Designing a minibinder against HslV

The target is the ATP-dependent protease subunit HslV from Thermoanaerobacter pseudethanolicus.

Target sequence: MFKGTTIIAVRKGDKVSVAGDGQITFGENTILKHGAKKIRRLYNGEVIVGFAGSVADALTLSQKFEEKLEQYGGNLKRAAVELAQEWRKDKILRKLEALLIAVDKKDTLLISGTGEVIEPDEDVIGIGSGGNYAMAAALALRYNTDLDTEDIAKKALEIASKICVYTNNNITVETL

Starting binder sequence: DDEEKRIMIRIAVMIRVAESTKSEFLAAVAKEFMKKLSPEAQKIMSKFKEELSKIKDKEERKRFTEKFIDKIEQ

A model of the two together, with the target as the first chain:
């Protein structure tokens, strides 16, 4: 469900963390919460993806992204470009609506169905319903504290959850 | 009805991608989404899945799925 979806990615030093409200629900029930997280590790754990959008669309696109990562030997930028191009051009895939944050040890990318792959200017990017709240909090913490990326990401989502009714405090974090 | 059609379309895309990527995970997710459909819609989706599974050619599977989705959108 798109409601309650907030994803934040924070890069500091040699580490990057992606955090989000970590469950995918089918309506108001959590049916496939184990294994159906909004934050997923791909390519033998070397890539973390977080998505905002329809649950079905996000999971479908995550599977296509895994295929691209395998095809292009884990090259994040190339796989992301190829995913975005197929997503825009395929008659049925372009019906899917989602935003994806993808990170590896080097890069952070934003991927959408517009065919664009965006590298954010800041070491922080937020997407989803509470994304702007989480991003503002993460920026303040990133540049004004000694917290590590996991703590920054968790605290940013906690702050967003107090402001955005669609962000919950069931937080999942993955770090590279 | 229109909401059910939207759900059916997402499931059809998911089934095609699950078949092409050999993803047991995505196939299981598709089954869970199908349970939320009316019994009539479930029969339609099950027949689609069965017929799609018999098609070996990747491009033919794409066209079959596109035709199915077009029919639902009518």
């Amino acid at each position: 469900m798109f409601k309650g979806t907030t994803i934040i990615a924070v890069r500091k030093g040699d580490k990057v963390s992606v955090a989000g409200d970590g469950q995918i629900t089918f309506g108001e029930n959590t049916i496939l919460k184990h294994g159906a997280k909004k934050i997923r590790r791909l390519y033998n754990g070397e890539v973390i993806v977080g998505f905002a959008g329809s649950v079905a669309d996000a999971l479908t696109l995550s599977q296509k992204f895994e295929e691209k990562l395998e095809q292009y030997g884990g090259n994040l930028k190339r796989a992301a470009v190829e995913l975005a191009q197929e997503w825009r051009k395929d008659k049925i895939l372009r019906k899917l609506e989602a935003l994806l944050i993808a990170v590896d040890k080097k890069d952070t990318l934003l991927i959408s169905g517009t065919g664009e792959v965006i590298e954010p200017d800041e070491d922080v990017i937020g997407i989803g319903s509470g994304g702007n709240y989480a991003m503002a909090a993460a920026l303040a913490l990133r540049y004004n504290t000694d917290l590590d990326t996991e703590d920054i990401a968790k605290k940013a989502l906690e702050i967003a959850s107090k402001i955005c009714v669609y962000t919950n405090n069931n937080i999942t974090v993955e770090t590279l | 009805d229109d909401e059910e059609k939207r759900i059916m379309i997402r499931i059809a895309v998911m089934i095609r991608v699950a078949e092409s990527t050999k993803s047991e995970f995505l196939a299981a997710v598709a089954k869970e989404f199908m349970k939320k459909l009316s019994p009539e819609a479930q029969k339609i989706m099950s027949k689609f899945k069965e017929e799609l599974s018999k098609i070996k050619d990747k491009e033919e599977r794409k066209r079959f799925t596109e035709k199915f989705i077009d029919k639902i959108e009518q």

Every structure here is generated by a model, and every effect on binding is predicted from those structures rather than measured.

1. What does E73H, near the end of the binder's helix 4, do? Computed binding goes down sharply. E73 forms a salt bridge with the target's K95, whereas histidine only grazes that lysine. Elsewhere, the binder's F33 loses contact with the target's V55. Histidine has no negative charge to offer, so the broken charge pair is a likely cause.

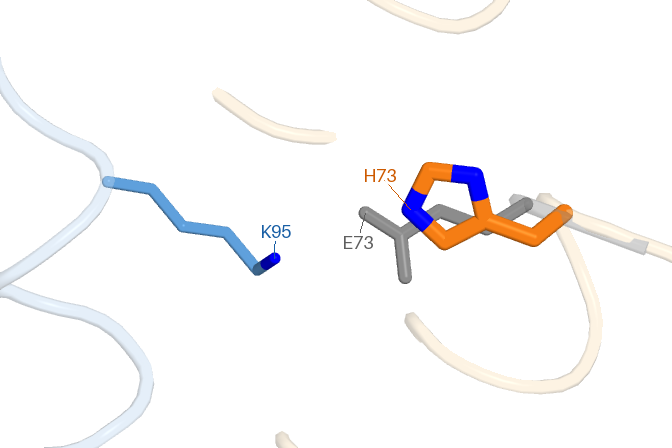
E73H, with the old side chain in gray, the new one in orange and the target's K95 in blue. The close-ups each come from a single predicted structure, whose polar contacts are dashed; the text follows the consensus of the predictions, so the two can differ.

2. How does E66Y, also in helix 4, compare with the starting design? It is predicted to bind much worse. E66 rests against the target's K91 and I92, and with tyrosine there the binder can no longer be placed reliably. The bulky ring may not fit, or the charge may be missed, but the structure is too uncertain to say.

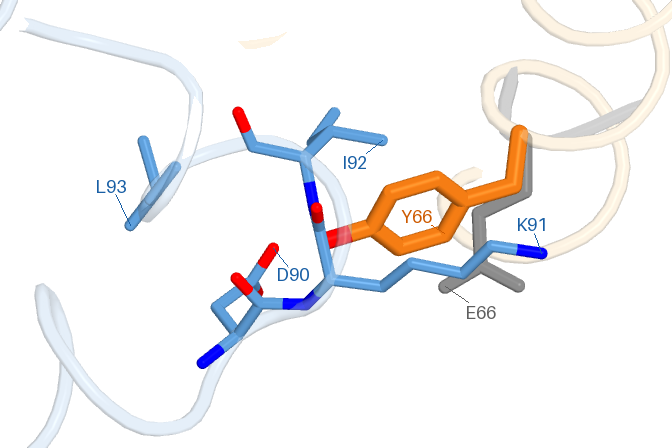
E66Y laid onto the earlier design's pose, beside the target's D90, K91, I92 and L93.

3. What about S23H in a loop, together with V29M in helix 2? The predicted effect is strongly negative. In the baseline, S23 hydrogen-bonds to the target's Q63, and V29 sits against its hydrophobic F26, L32 and L59. The new design has no trustworthy bound arrangement. Both replacements are larger and could crowd the interface, though their effects cannot be separated.

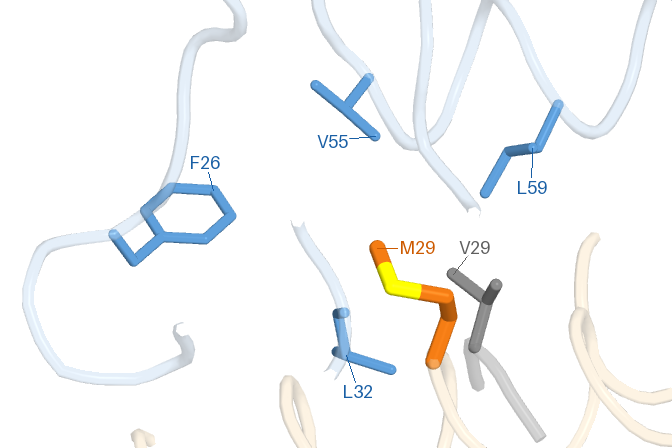
V29M with the target's F26, L32, V55 and L59.

4. What happens with I9L in helix 1 and K36R in helix 2? Computed binding stays about the same. L9 lies against the target's K95, which I9 only brushes. K36 skims the target's F26 and G27, and R36 skims just F26. Both mutations preserve side-chain character at lightly engaged positions, which may explain the flat result. The starting design remains the baseline.

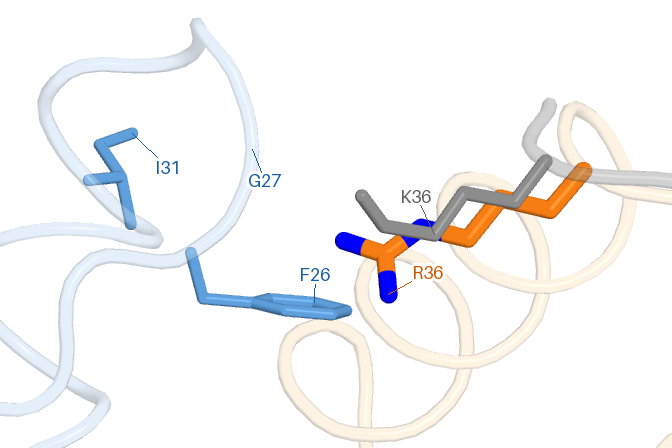
K36R near the target's F26, G27 and I31.

5. How does helix 2 take V29I and E32F? This design is predicted to bind far worse. V29 and E32 both touch the target's L32, with V29 also reaching F26 and L59. Extra hydrophobic bulk might seem to suit such neighbors, yet the model cannot settle on how the mutant binds. Overfilling the space is one possible reason, and either mutation could be responsible.

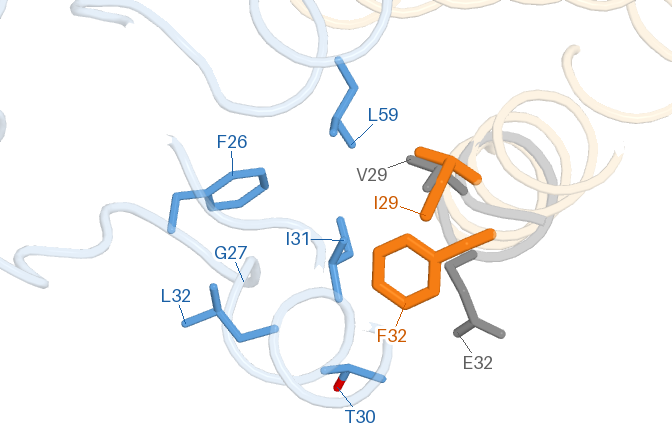
E32F and V29I with target residues including F26, I31, L32 and L59.

6. What difference does one extra carbon make, with V17L in helix 1? Computed binding falls steeply. V17 nestles against T60, Q63 and K64 on a target helix, while the leucine design's placement is uncertain. As this is the only mutation, a reasonable inference is that the site suits valine's short, branched shape and that being hydrophobic is not enough.

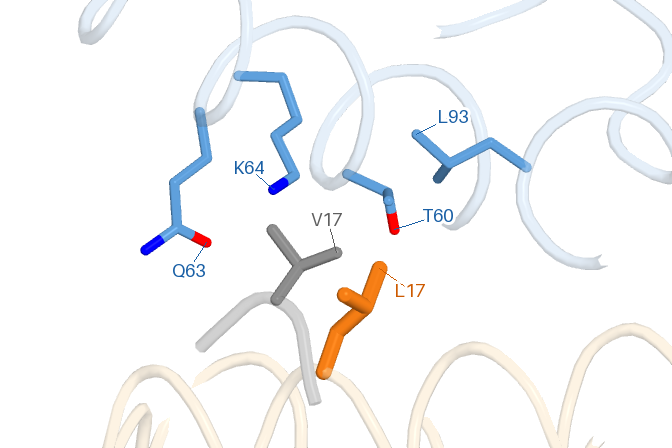
V17L among the target's T60, Q63, K64 and L93.

7. What follows from R16N, one position earlier in helix 1? Computed binding goes up. R16 forms a salt bridge with the target's D90 and leans on I92, and asparagine keeps only the I92 contact. Elsewhere, the binder's R10 gains a salt bridge to target E97, and its I9 settles against target K95. There are apparent costs too: binder K58 approaches the like-charged target K64, and binder R10, I69 and D70 lose their respective contacts with target A56, K95 and K91, the last a salt bridge. The smaller, neutral side chain may let helix 1 seat better overall. This design becomes the baseline.

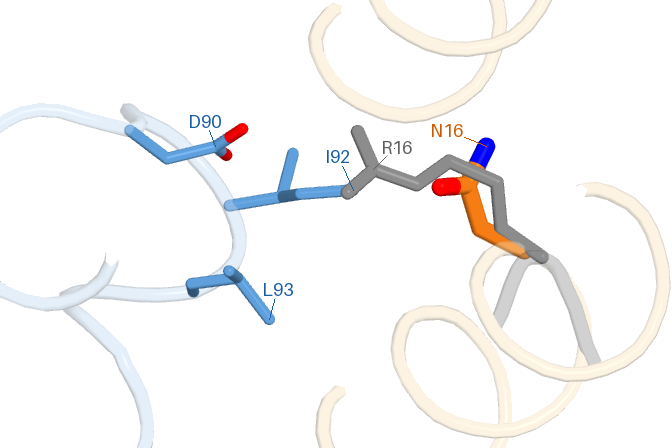
R16N beside the target's D90, I92 and L93.

8. With N16 in place, what do K36L in helix 2 and E66D in helix 4 do? The predicted effect is negative. L36 makes fuller contact with the target's F26 than lysine does. D66 keeps glutamate's charge and its contact with target K91, but no longer reaches I92. That suggests length matters at position 66, although K36L could also contribute to the loss.

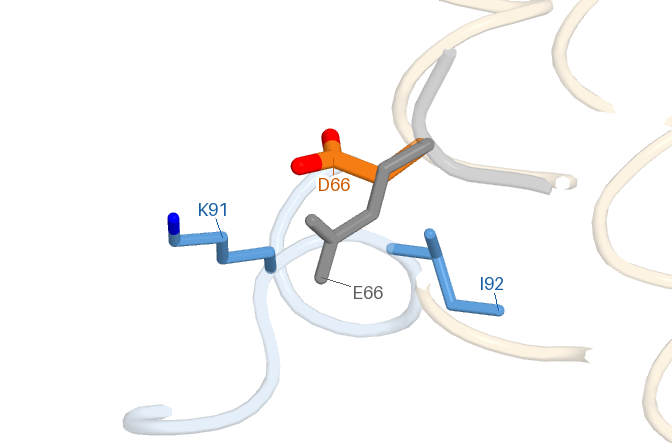
E66D with the target's K91 and I92.

9. What if two acidic residues become hydrophobic, through E32V in helix 2 and D70L in helix 4? The design is predicted to bind worse. In this baseline E32 only brushes the target's L32, and V32 has no lasting contact. Neither D70 nor L70 engages the target consistently. The contacts explain little here, though exposing greasy side chains and removing negative charge could both be costly.

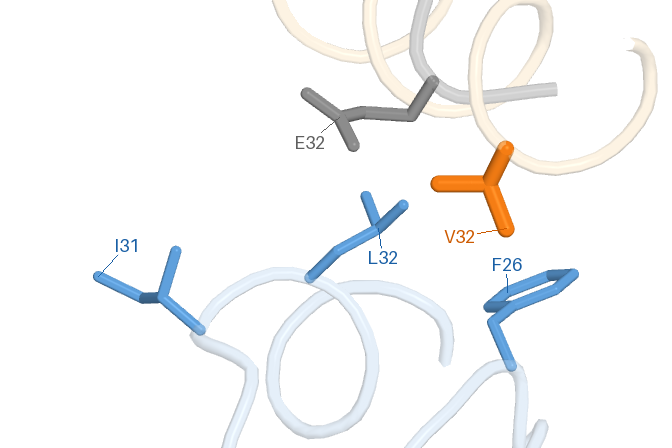
E32V near the target's F26, I31 and L32.

10. How do S23Q in the loop and I69M in helix 4 fare? Computed binding drops a long way. In the baseline, S23 hydrogen-bonds to the target's Q63 and I69 rests on its I92. The mutant yields no dependable picture of the complex. Both designs that enlarge S23 do badly, hinting at limited room, but each carries a second mutation.

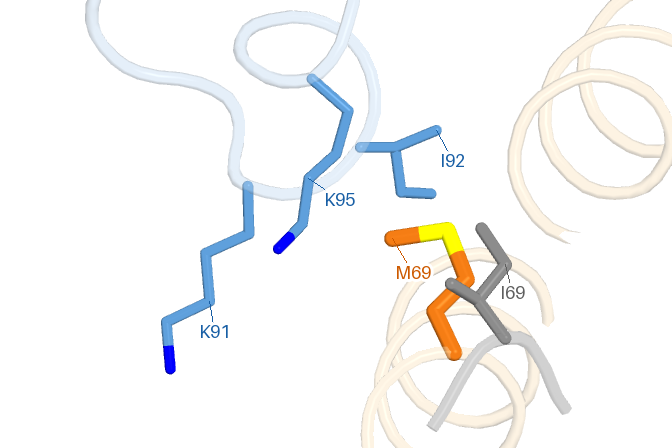
I69M with the target's K91, I92 and K95.

11. What comes of pairing F33L in helix 2 with K62R in helix 4? Computed binding goes down. F33 spans the target's F26, V55 and A56, and the smaller leucine misses V55. R62 retains the salt bridge to target D90 and adds contact with I92, while the binder's E66 loses its own contact with I92. Poorer coverage of the hydrophobic patch is a plausible cause, as is the reshuffle in helix 4.

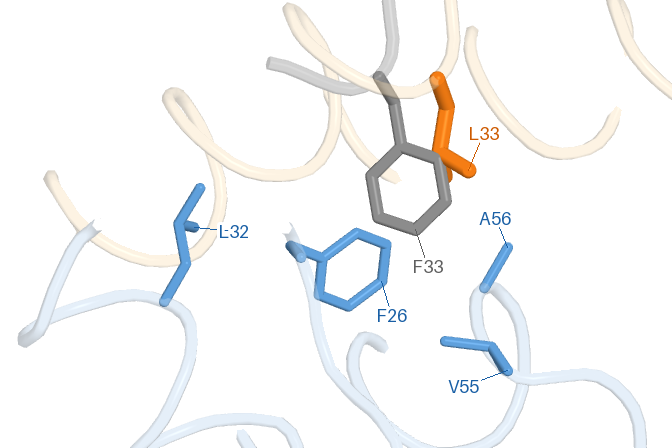
F33L among the target's F26, L32, V55 and A56.

12. Where do N16M in helix 1 and I69F in helix 4 lead? The predicted effect is large and negative. M16 touches the target's I92, as N16 does, and F69 keeps that same partner while adding target K95. Meanwhile, the binder's I9 loses K95, and its F25 loses the target's G35. The new ring may displace I9, but these modest shifts do not clearly account for so large a drop.

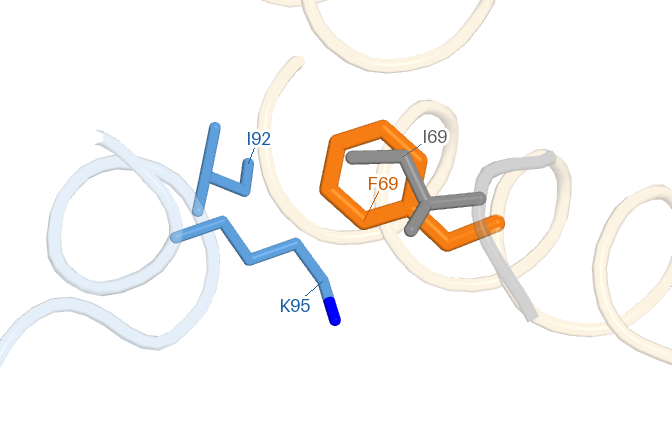
I69F beside the target's I92 and K95.

13. What do T65W and E73Q do together in helix 4? The design is predicted to bind much worse. Tryptophan contacts the target's I92 just as threonine does, finding no new partner for its bulk. Q73 lies along target K95 and hydrogen-bonds to it, but the salt bridge is gone. Binder I69 regains K95 and binder K58 moves clear of target K64, without rescuing the design. Taken with E73H, this suggests that the charge at position 73 matters, though T65W may share the blame.

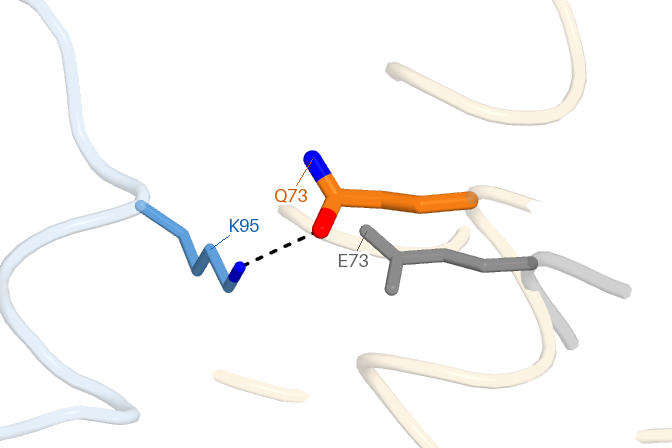
E73Q with the target's K95.

14. How about V13Y in helix 1 with F25T in helix 2? Computed binding goes down heavily. In the baseline, V13 tucks against the target's I92 and L96, and F25 lies against its G35 and R40. Where the mutant would sit is unclear. Tyrosine may be too large for the first site, threonine too small for the second, or both.

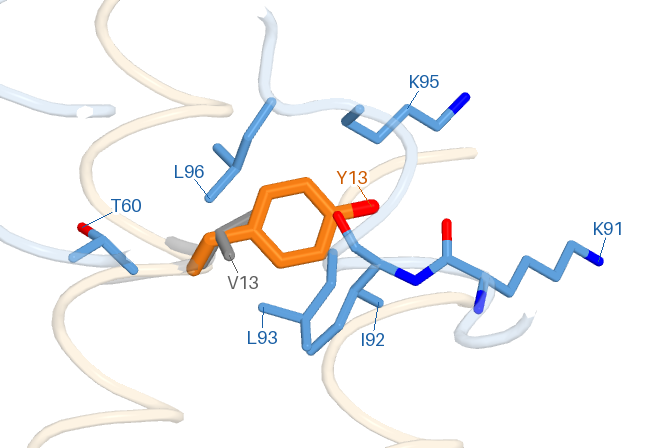
V13Y laid onto the earlier design's pose, with target residues including I92, L93, K95 and L96.

15. What is the effect of N16Y in helix 1 with K36M in helix 2? The design is predicted to bind better. Y16 maintains the contact with the target's I92, while M36 gives up lysine's faint touch on target F26 and has no stable partner. Binder K58 is no longer close to target K64, although binder K62 loses its salt bridge to target D90 and binder I69 leaves I92. The ring may cover I92 better, and reduced charge repulsion may help, but neither mutation is tested alone. Both are carried forward.

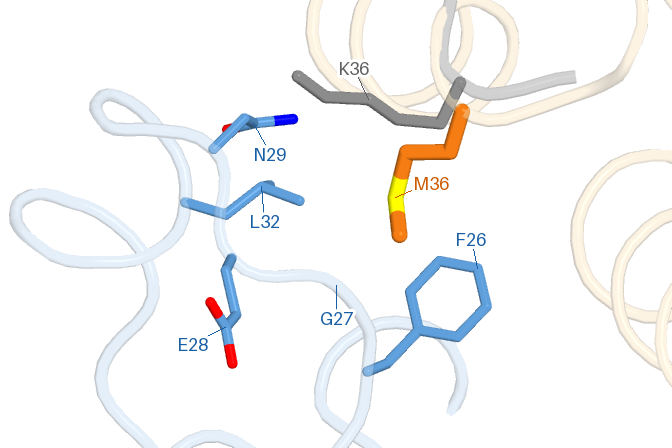
K36M near the target's F26, G27, E28, N29 and L32.

Design 15 is the best overall. It differs from the start by R16Y and K36M, is predicted to bind far better than the start, and has a confidently modelled interface.

Final binder sequence: DDEEKRIMIRIAVMIYVAESTKSEFLAAVAKEFMKMLSPEAQKIMSKFKEELSKIKDKEERKRFTEKFIDKIEQ

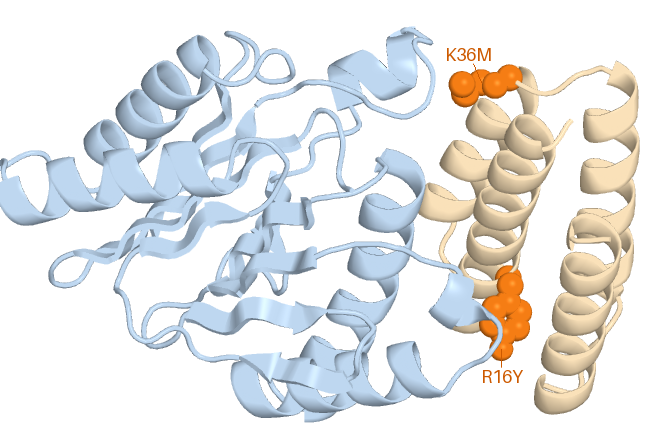
The final complex, with the target in pale blue, the binder in pale orange, and the R16Y and K36M side chains as orange spheres.

So what does HslV want from a binder? In helix 1, the predictions favor compact hydrophobic side chains: V17 against the target's T60, Q63 and K64 and, less certainly, V13 against its I92 and L96. Binder R10, never mutated here, pairs with target D57 and E97 and hydrogen-bonds to the backbone of K95. Position 16 contacts target I92 and need not be charged. Asparagine improves computed binding over arginine, and tyrosine with K36M improves it further, but methionine with I69F lowers it greatly.

In the binder's loop and helix 2, the predictions favor keeping a small hydrogen-bonding S23 beside target Q63, the hydrophobic F25, L26 and V29 on target L59, and the aromatic F33 across target F26, V55 and A56. In helix 4, they favor glutamates, with E66 reaching target K91 and I92 and E73 pairing with target K95. The final design also has K62 and T65 on target I92, and D70 paired with target K91.

The predictions argue against enlarging V17, replacing E66 or removing the charge of E73. Designs that add bulk at binder positions 13, 23, 29, 65 or 69, shrink F25 or F33, or make E32 and D70 hydrophobic also lose computed binding, though that evidence comes from paired mutations and is weaker for any one position.